# Residue replacements in a nanobody against an acyl carrier protein

Target, an acyl carrier protein from Actinomycetota: MFRKIQSILAERLGKDPEEITMESLLNEDLEVDSLDLVDLSMTLEDEYGIDILEGDTGEVITVGDVIRLVLDRLLEREGEVK

Starting nanobody, numbered sequentially rather than by an antibody scheme: DVQLQESGGGSVQAGGSLTLSCTASGLILSIEAVGWYRQAPGKERELIATIFIDGGTNYKDSVQGRFIITRDNTGDNTKSTVTLQMNRLKPEDTAVYYCNTLDPDDGVTTWGQGTRVTVSS

Structure prediction before any mutation:
């Protein structure tokens, strides 16, 4: 999953994928602003078939936080399947 | 296919503690996330706690600060256990508890029978 998220971030933000790590700060390192967050959320929703924008995301600061959010939403989706 | 076994349920009085275990056998001991769910009578199954492969955790507000999810993979490589420590239990925690994992290949996920927890007032 990290490699896929890394690629999505690099393409959407115009960054070098090899410079993106689990510890990269979305705002300070990758320059993600509020509009970028909405765009990224919509991209991840489409890619993984999950709901991000309608849910409580908690505090998302690093790339690792994004990966954990996606995993958590996928587990929630599994809970909805009987 | 991975086989998940829930155990540790039982009856306790309000304020008590229980420890649930989720034991995985087979191929996916290095899975990216494991979740504990519960289904109370007349309600839908809900995700309440998650542990990620990197050790990070996430909790639903109703259990935050009372439940602790941990993972132990230090023993035999053929077995991994995810534990849910439930403290300060309330009657509202009465439910059947389930564990499940994320299948990275989008394969079929099979729910176990769960383990029943009853908290008496």

All structures and binding effects described here were computed, not measured.

## Design 1: Glu32Asp

The predicted outcome for Glu32Asp in CDR1, compared with the starting nanobody, was a wash. Both acids hydrogen-bonded to the backbone of target Met1 and lay against Leu71, so the shorter side chain apparently sufficed. The starting nanobody remained the working design.

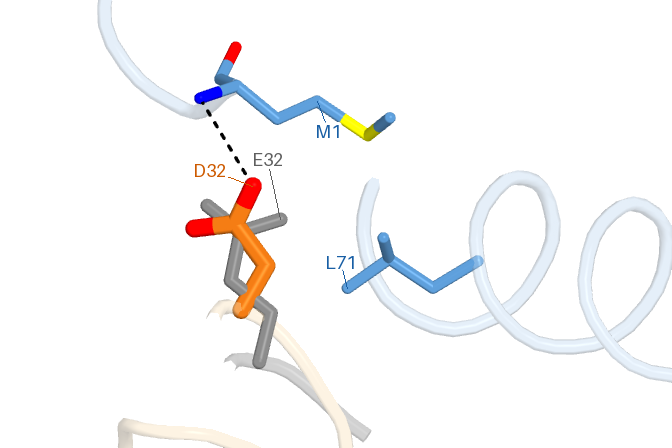
Glu32Asp beside target Met1 and Leu71, with the old side chain gray, the new one orange and target residues blue. Only one of the repeated predictions is pictured each time, with dashes for its possible hydrogen bonds; a bond that most other predictions lack is treated as absent in the text.

## Design 2: Phe52Asn

The predicted effect of Phe52Asn in CDR2 was weaker binding. The ring had rested on target Arg68 and Leu71, a surface that a small polar amide probably could not cover. The variant had no reliable pose and was dropped.

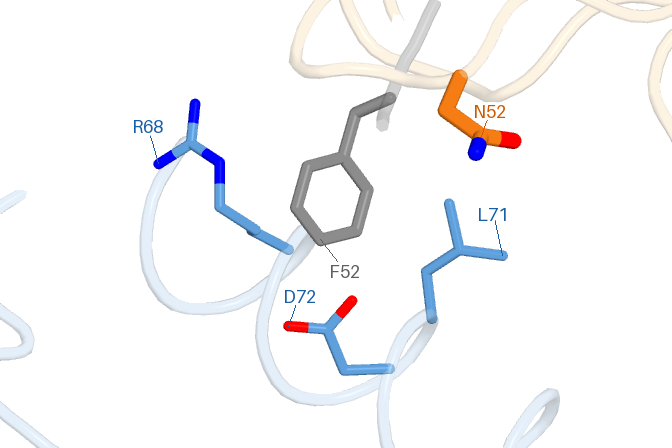
Phe52Asn with target Arg68, Leu71 and Asp72.

## Design 3: Asp54Asn

Asp54Asn in CDR2 reduced predicted target engagement. The aspartate had formed a salt bridge with target Arg68, and the amide presumably gave up that charge without adding useful packing. The variant's placement was uncertain, and it was set aside.

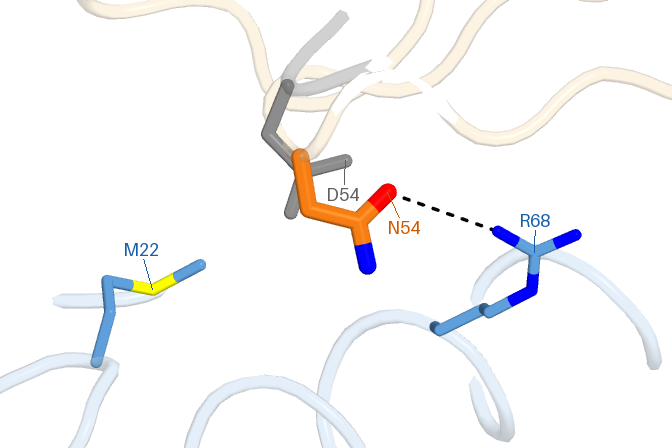
Asp54Asn with target Met22 and Arg68.

## Design 4: Gly35Tyr + Asp54Leu + Asp106Gly

With Gly35Tyr + Asp54Leu + Asp106Gly in place, the nanobody was predicted to bind far more loosely. Gly35 in CDR1 had grazed target Leu75, Asp54 had paired with Arg68, and Asp106 in CDR3 had made no lasting contact. Tyrosine may have crowded position 35, but no dependable pose emerged and no single replacement could be blamed. All were discarded.

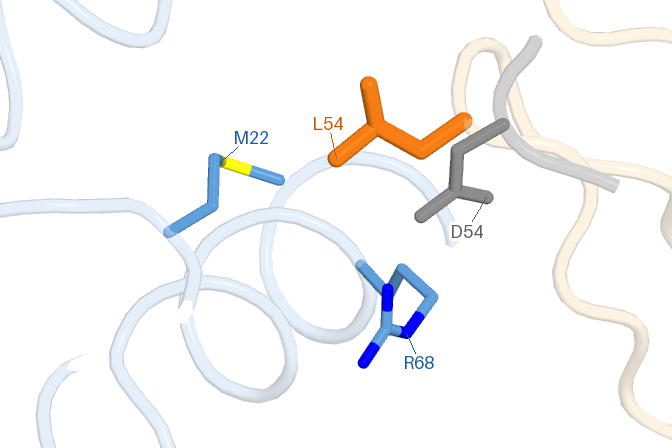
Asp54Leu, overlaid on the earlier pose, with target Met22 and Arg68.

## Design 5: Asn58Ser

The computed verdict on Asn58Ser in CDR2 was essentially unchanged binding. Asparagine had hydrogen-bonded to target Asp72, which the shorter serine only brushed, so that bond seemed to contribute little. Asn58 stayed.

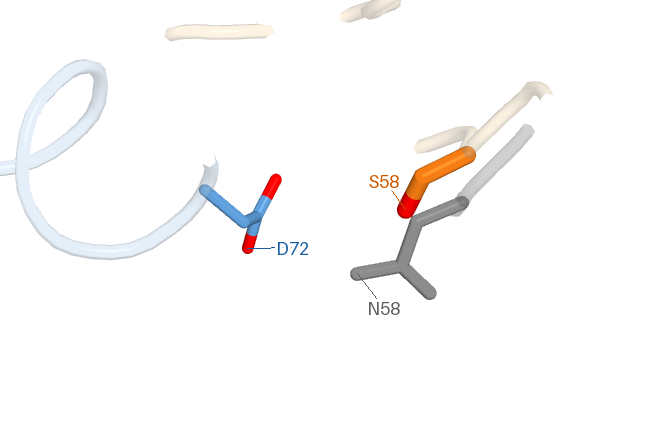
Asn58Ser with target Asp72.

## Design 6: Thr50Asn

Against the working design, Thr50Asn in CDR2 came out as a predicted loss. Threonine had hydrogen-bonded to target Asp72 while touching Leu75. Asparagine offered less nonpolar surface for that leucine, a possible cause, though the variant could not be placed with confidence. It was not kept.

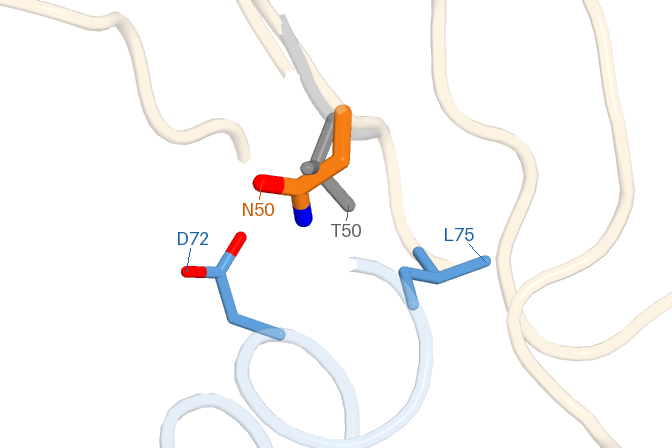
Thr50Asn, overlaid on the earlier pose, with target Asp72 and Leu75.

## Design 7: Ile53Phe + Leu102Tyr + Pro104Met

The expected effect of Ile53Phe + Leu102Tyr + Pro104Met was stronger binding. Neither Ile53 in CDR2 nor Pro104 in CDR3 had held a steady contact. Now Phe53 lay against target Phe2, Met22, Ile67, Arg68 and Leu71, while Met104 reached Phe2, Ile5, Tyr48, Val70 and Leu71. In CDR3, Tyr102 kept the leucine's contact with target Leu74 but traded Leu71 and Leu75 for Glu78.

Nearby, the nanobody's Glu32 picked up target Phe2, and its Phe52 picked up Asp72. Burying more hydrophobic surface probably explained the gain, although the credit could not be divided. This became the working design.

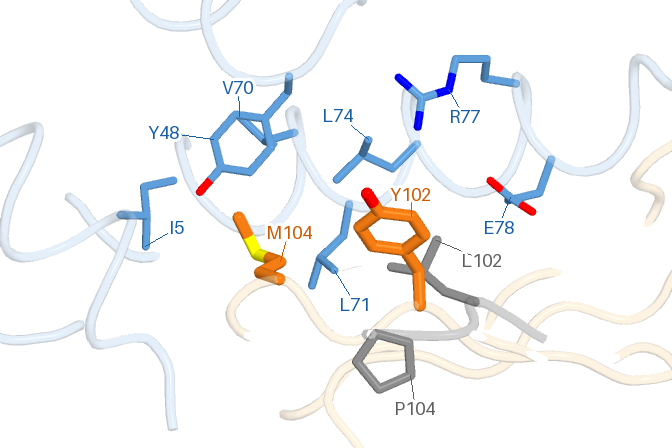
Leu102Tyr + Pro104Met with target Ile5, Tyr48, Val70, Leu71, Leu74, Arg77 and Glu78.

## Design 8: Ala33Val + Asn100Asp + Thr101Gln

Modelled engagement fell with Ala33Val + Asn100Asp + Thr101Gln. The nanobody bound in a different pose, where Val33 in CDR1 only skimmed target Leu71, against which alanine had packed. CDR3 residues 100 and 101 had both lightly touched target Leu75; now Asp100 hydrogen-bonded to the Met1 backbone and Gln101 had no stable partner. The new bond apparently did not make up for the rearrangement, and the set was dropped.

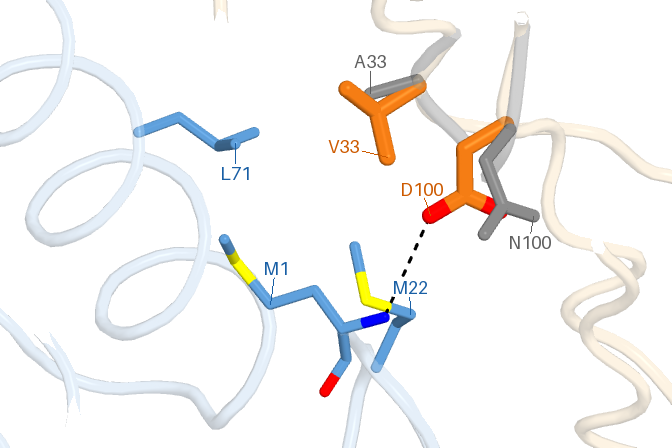
Ala33Val + Asn100Asp with target Met1, Met22 and Leu71, the earlier nanobody overlaid on the new pose.

## Design 9: Ser30Leu + Gly35Arg + Phe52Leu + Asp54Glu

Once Ser30Leu + Gly35Arg + Phe52Leu + Asp54Glu were introduced, predicted binding was much looser, with no trustworthy pose. Ser30 in CDR1 had only grazed target Met1, and Gly35 Leu75. Glu54 retained the charge that had paired with target Arg68, so losing the ring at 52 or adding bulk at 35 seemed likelier causes, though neither was isolated. None was kept.

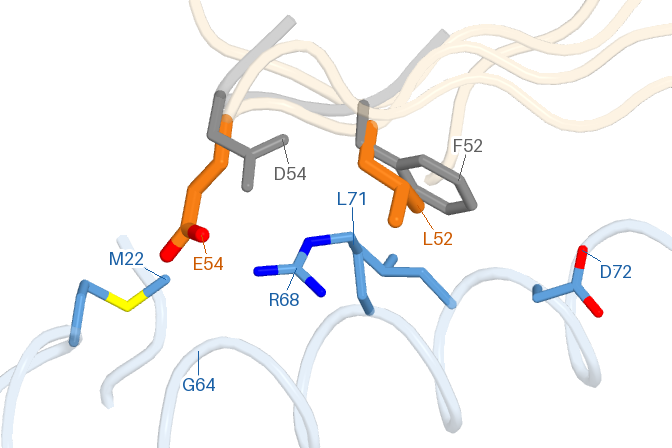
Phe52Leu + Asp54Glu, overlaid on the earlier pose, with target Met22, Gly64, Arg68, Leu71 and Asp72.

## Design 10: Ala33Gly + Gly35Asp + Thr50Ser + Phe53Leu

The verdict on Ala33Gly + Gly35Asp + Thr50Ser + Phe53Leu was sharply reduced predicted binding. The replacements trimmed side chains that had met target Leu71 (Ala33), Leu75 (Thr50) and the patch around Ile67 (Phe53), and put a charge near Leu75. Together they may have eroded the hydrophobic contact, but the model gave no firm pose to confirm this. The working design stood.

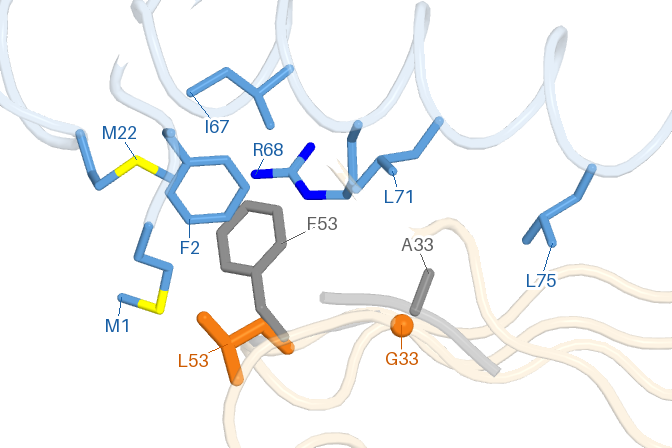
Ala33Gly + Phe53Leu, overlaid on the earlier pose, with target Met1, Phe2, Met22, Ile67, Arg68, Leu71 and Leu75.

## Design 11: Glu32Asp + Phe52Gln + Asn58Leu

The computed outcome for Glu32Asp + Phe52Gln + Asn58Leu was a large loss. No convincing pose was found. Glu32 had touched target Phe2 and Leu71, and leucine could not reproduce the hydrogen bond from Asn58 to target Asp72. Since both positions had tolerated change earlier, removing the Phe52 ring was the main suspect. The set was discarded.

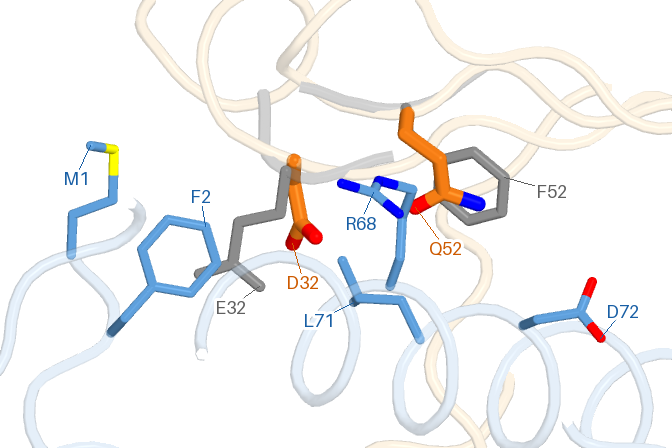
Glu32Asp + Phe52Gln, overlaid on the earlier pose, with target Met1, Phe2, Arg68, Leu71 and Asp72.

## Design 12: Ser30Ala

Ser30Ala was expected to make binding neither stronger nor weaker. Serine's faint contact with target Met1 disappeared, suggesting that the hydroxyl mattered little at this edge of the interface. Ser30 was retained.

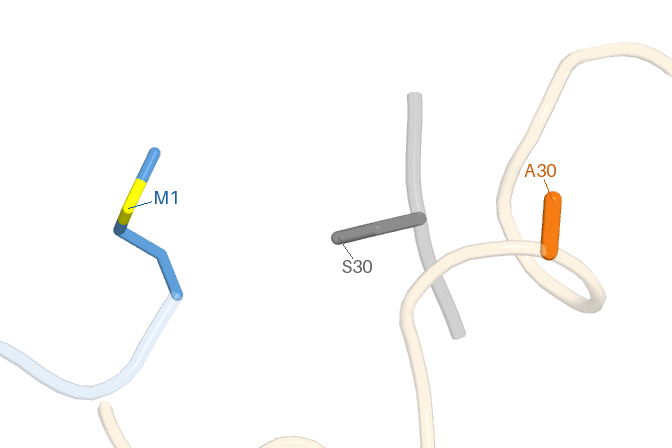
Ser30Ala with target Met1.

## Design 13: Phe52Glu

Phe52Glu left predicted engagement far below that of the working design. It removed the ring lying over target Arg68, Leu71 and Asp72, and the pose became unreliable. A carboxylate probably suited neither the leucine nor the like-charged aspartate, despite the nearby arginine. It was dropped.

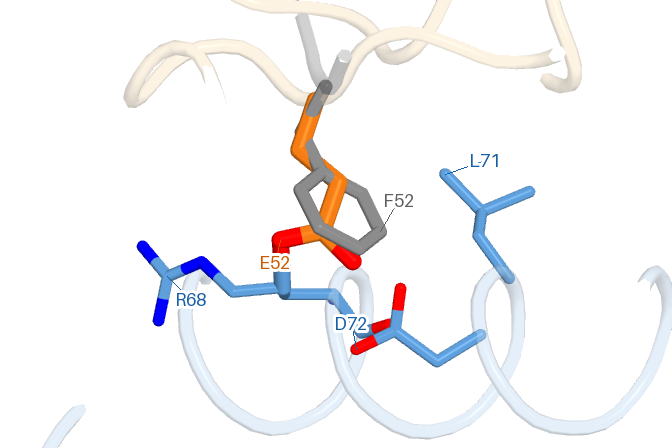
Phe52Glu with target Arg68, Leu71 and Asp72.

## Design 14: Phe52Tyr

Carrying Phe52Tyr, the nanobody was predicted to bind about as before. Tyrosine preserved the packing against target Arg68 and Leu71 and added a hydrogen bond to Asp72. The aromatic ring thus appeared to be what counted, with the hydroxyl merely tolerated. The working design was unchanged.

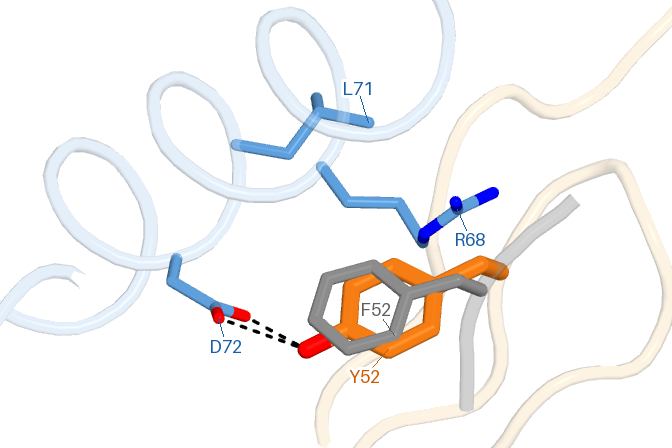
Phe52Tyr with target Arg68, Leu71 and Asp72.

## Design 15: Thr50Arg

The modelled verdict on Thr50Arg was improved binding. In the working design, threonine had only rested against target Leu75. Arginine kept that contact and formed salt bridges with Asp72 and Glu76, which lie a helical turn apart. Its long stem and positive tip probably suited this leucine flanked by acids. Contact with target Glu78 also passed from the nanobody's Tyr102 to its framework Tyr37. This became the working design.

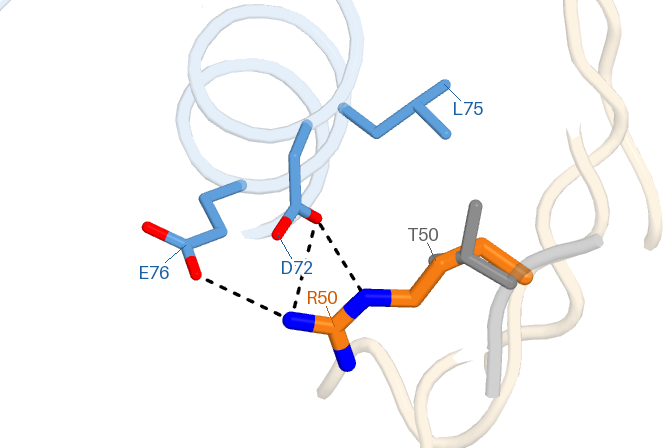
Thr50Arg with target Asp72, Leu75 and Glu76.

## Design 16: Ala33Tyr + Phe52Glu + Phe53Trp + Asp105Glu

Relative to the working design, Ala33Tyr + Phe52Glu + Phe53Trp + Asp105Glu produced a heavy predicted loss. Larger side chains replaced Ala33, against target Leu71, and Phe53, on the patch around Ile67. Asp105 in CDR3 had hydrogen-bonded to the backbone of target Phe2, Arg3 and Lys4. No credible pose remained. Phe52Glu had been very damaging alone, so the other replacements could not be judged. None was carried forward.

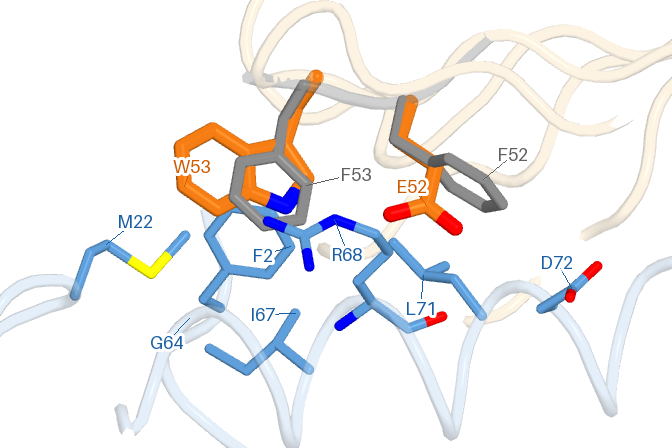
Phe52Glu + Phe53Trp, overlaid on the earlier pose, with target Phe2, Met22, Gly64, Ile67, Arg68, Leu71 and Asp72.

## Design 17: Glu32Asp + Phe52Tyr + Asp54Ile + Thr109Ser

The predicted effect of Glu32Asp + Phe52Tyr + Asp54Ile + Thr109Ser was tighter binding. Ile54 gave up the salt bridge and instead nestled against target Met22, Gly64, Ile67 and Arg68, while neighboring Gly55 hydrogen-bonded to Arg68 through its backbone. Tyr52 added a hydrogen bond to target Asp72, and Ser109 in CDR3 added one to Glu78, which threonine had only touched. Asp32 stayed on target Leu71 and exchanged Phe2 for Met1.

Elsewhere, the nanobody's Phe53 lost target Phe2, Met22 and Gly64, Tyr102 regained Glu78, and Met104 reached Ile67. Because Glu32Asp and Phe52Tyr had each been neutral in earlier settings, the changes at 54 and 109 were plausible sources of the gain, but neither was tested alone. The whole set was kept.

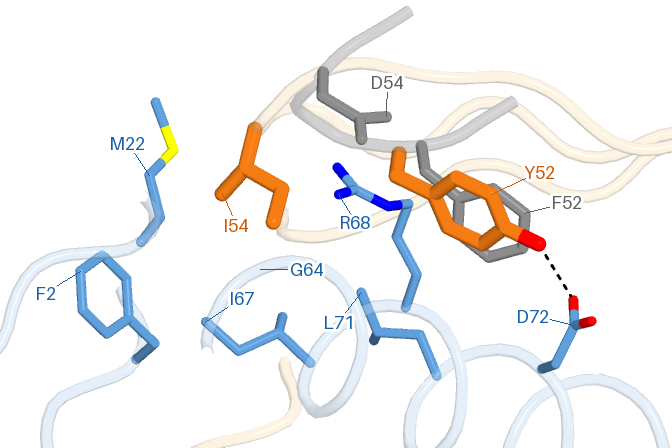
Phe52Tyr + Asp54Ile with target Phe2, Met22, Gly64, Ile67, Arg68, Leu71 and Asp72.

## What the predictions favored

Design 17 was the best overall, with a confidently modelled interface and far better predicted binding than the start. It carried Glu32Asp + Thr50Arg + Phe52Tyr + Ile53Phe + Asp54Ile + Leu102Tyr + Pro104Met + Thr109Ser.

Final sequence: DVQLQESGGGSVQAGGSLTLSCTASGLILSIDAVGWYRQAPGKERELIARIYFIGGTNYKDSVQGRFIITRDNTGDNTKSTVTLQMNRLKPEDTAVYYCNTYDMDDGVSTWGQGTRVTVSS

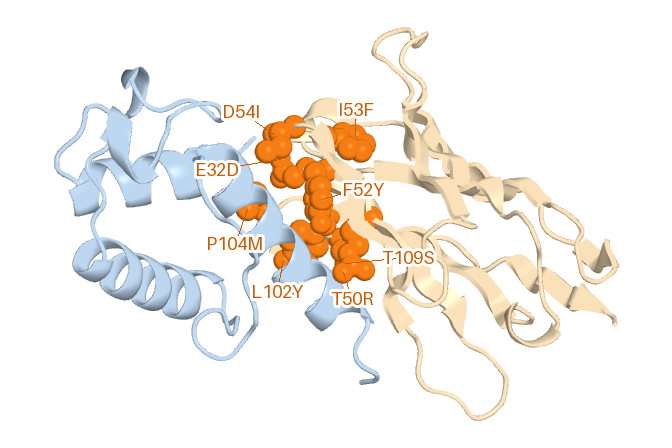
The final complex, with the target pale blue, the nanobody pale orange and side chains that differ from the start as orange spheres.

The predictions favored covering the target helix from Gly64 to Gly79. The clearest preferences were an aromatic ring at nanobody position 52, over target Arg68 and Leu71, and arginine at 50, reaching Asp72 and Glu76 across Leu75.

Hydrophobic coverage also appeared favorable, though only within combined replacements: Met104 by target Ile5, Val70 and Leu71, Ile54 by Met22 and Ile67, and Tyr102 by Leu74. Phe53 arrived with an improvement but was no longer a main contact at the end. Framework Tyr37, Leu47 and Trp111, never varied, met the helix's far end, while Asp105 bonded to the target's N-terminal backbone and Ser109 to Glu78.

The predictions argued against polar, non-aromatic side chains at 52, asparagine at 50, and removing the charge at 54 without supplying packing in return. Changes to the small Ala33 and Gly35 appeared only in losing combinations, which suggested caution without establishing a cause. Conservative replacements at 30, 32 and 58 made little difference.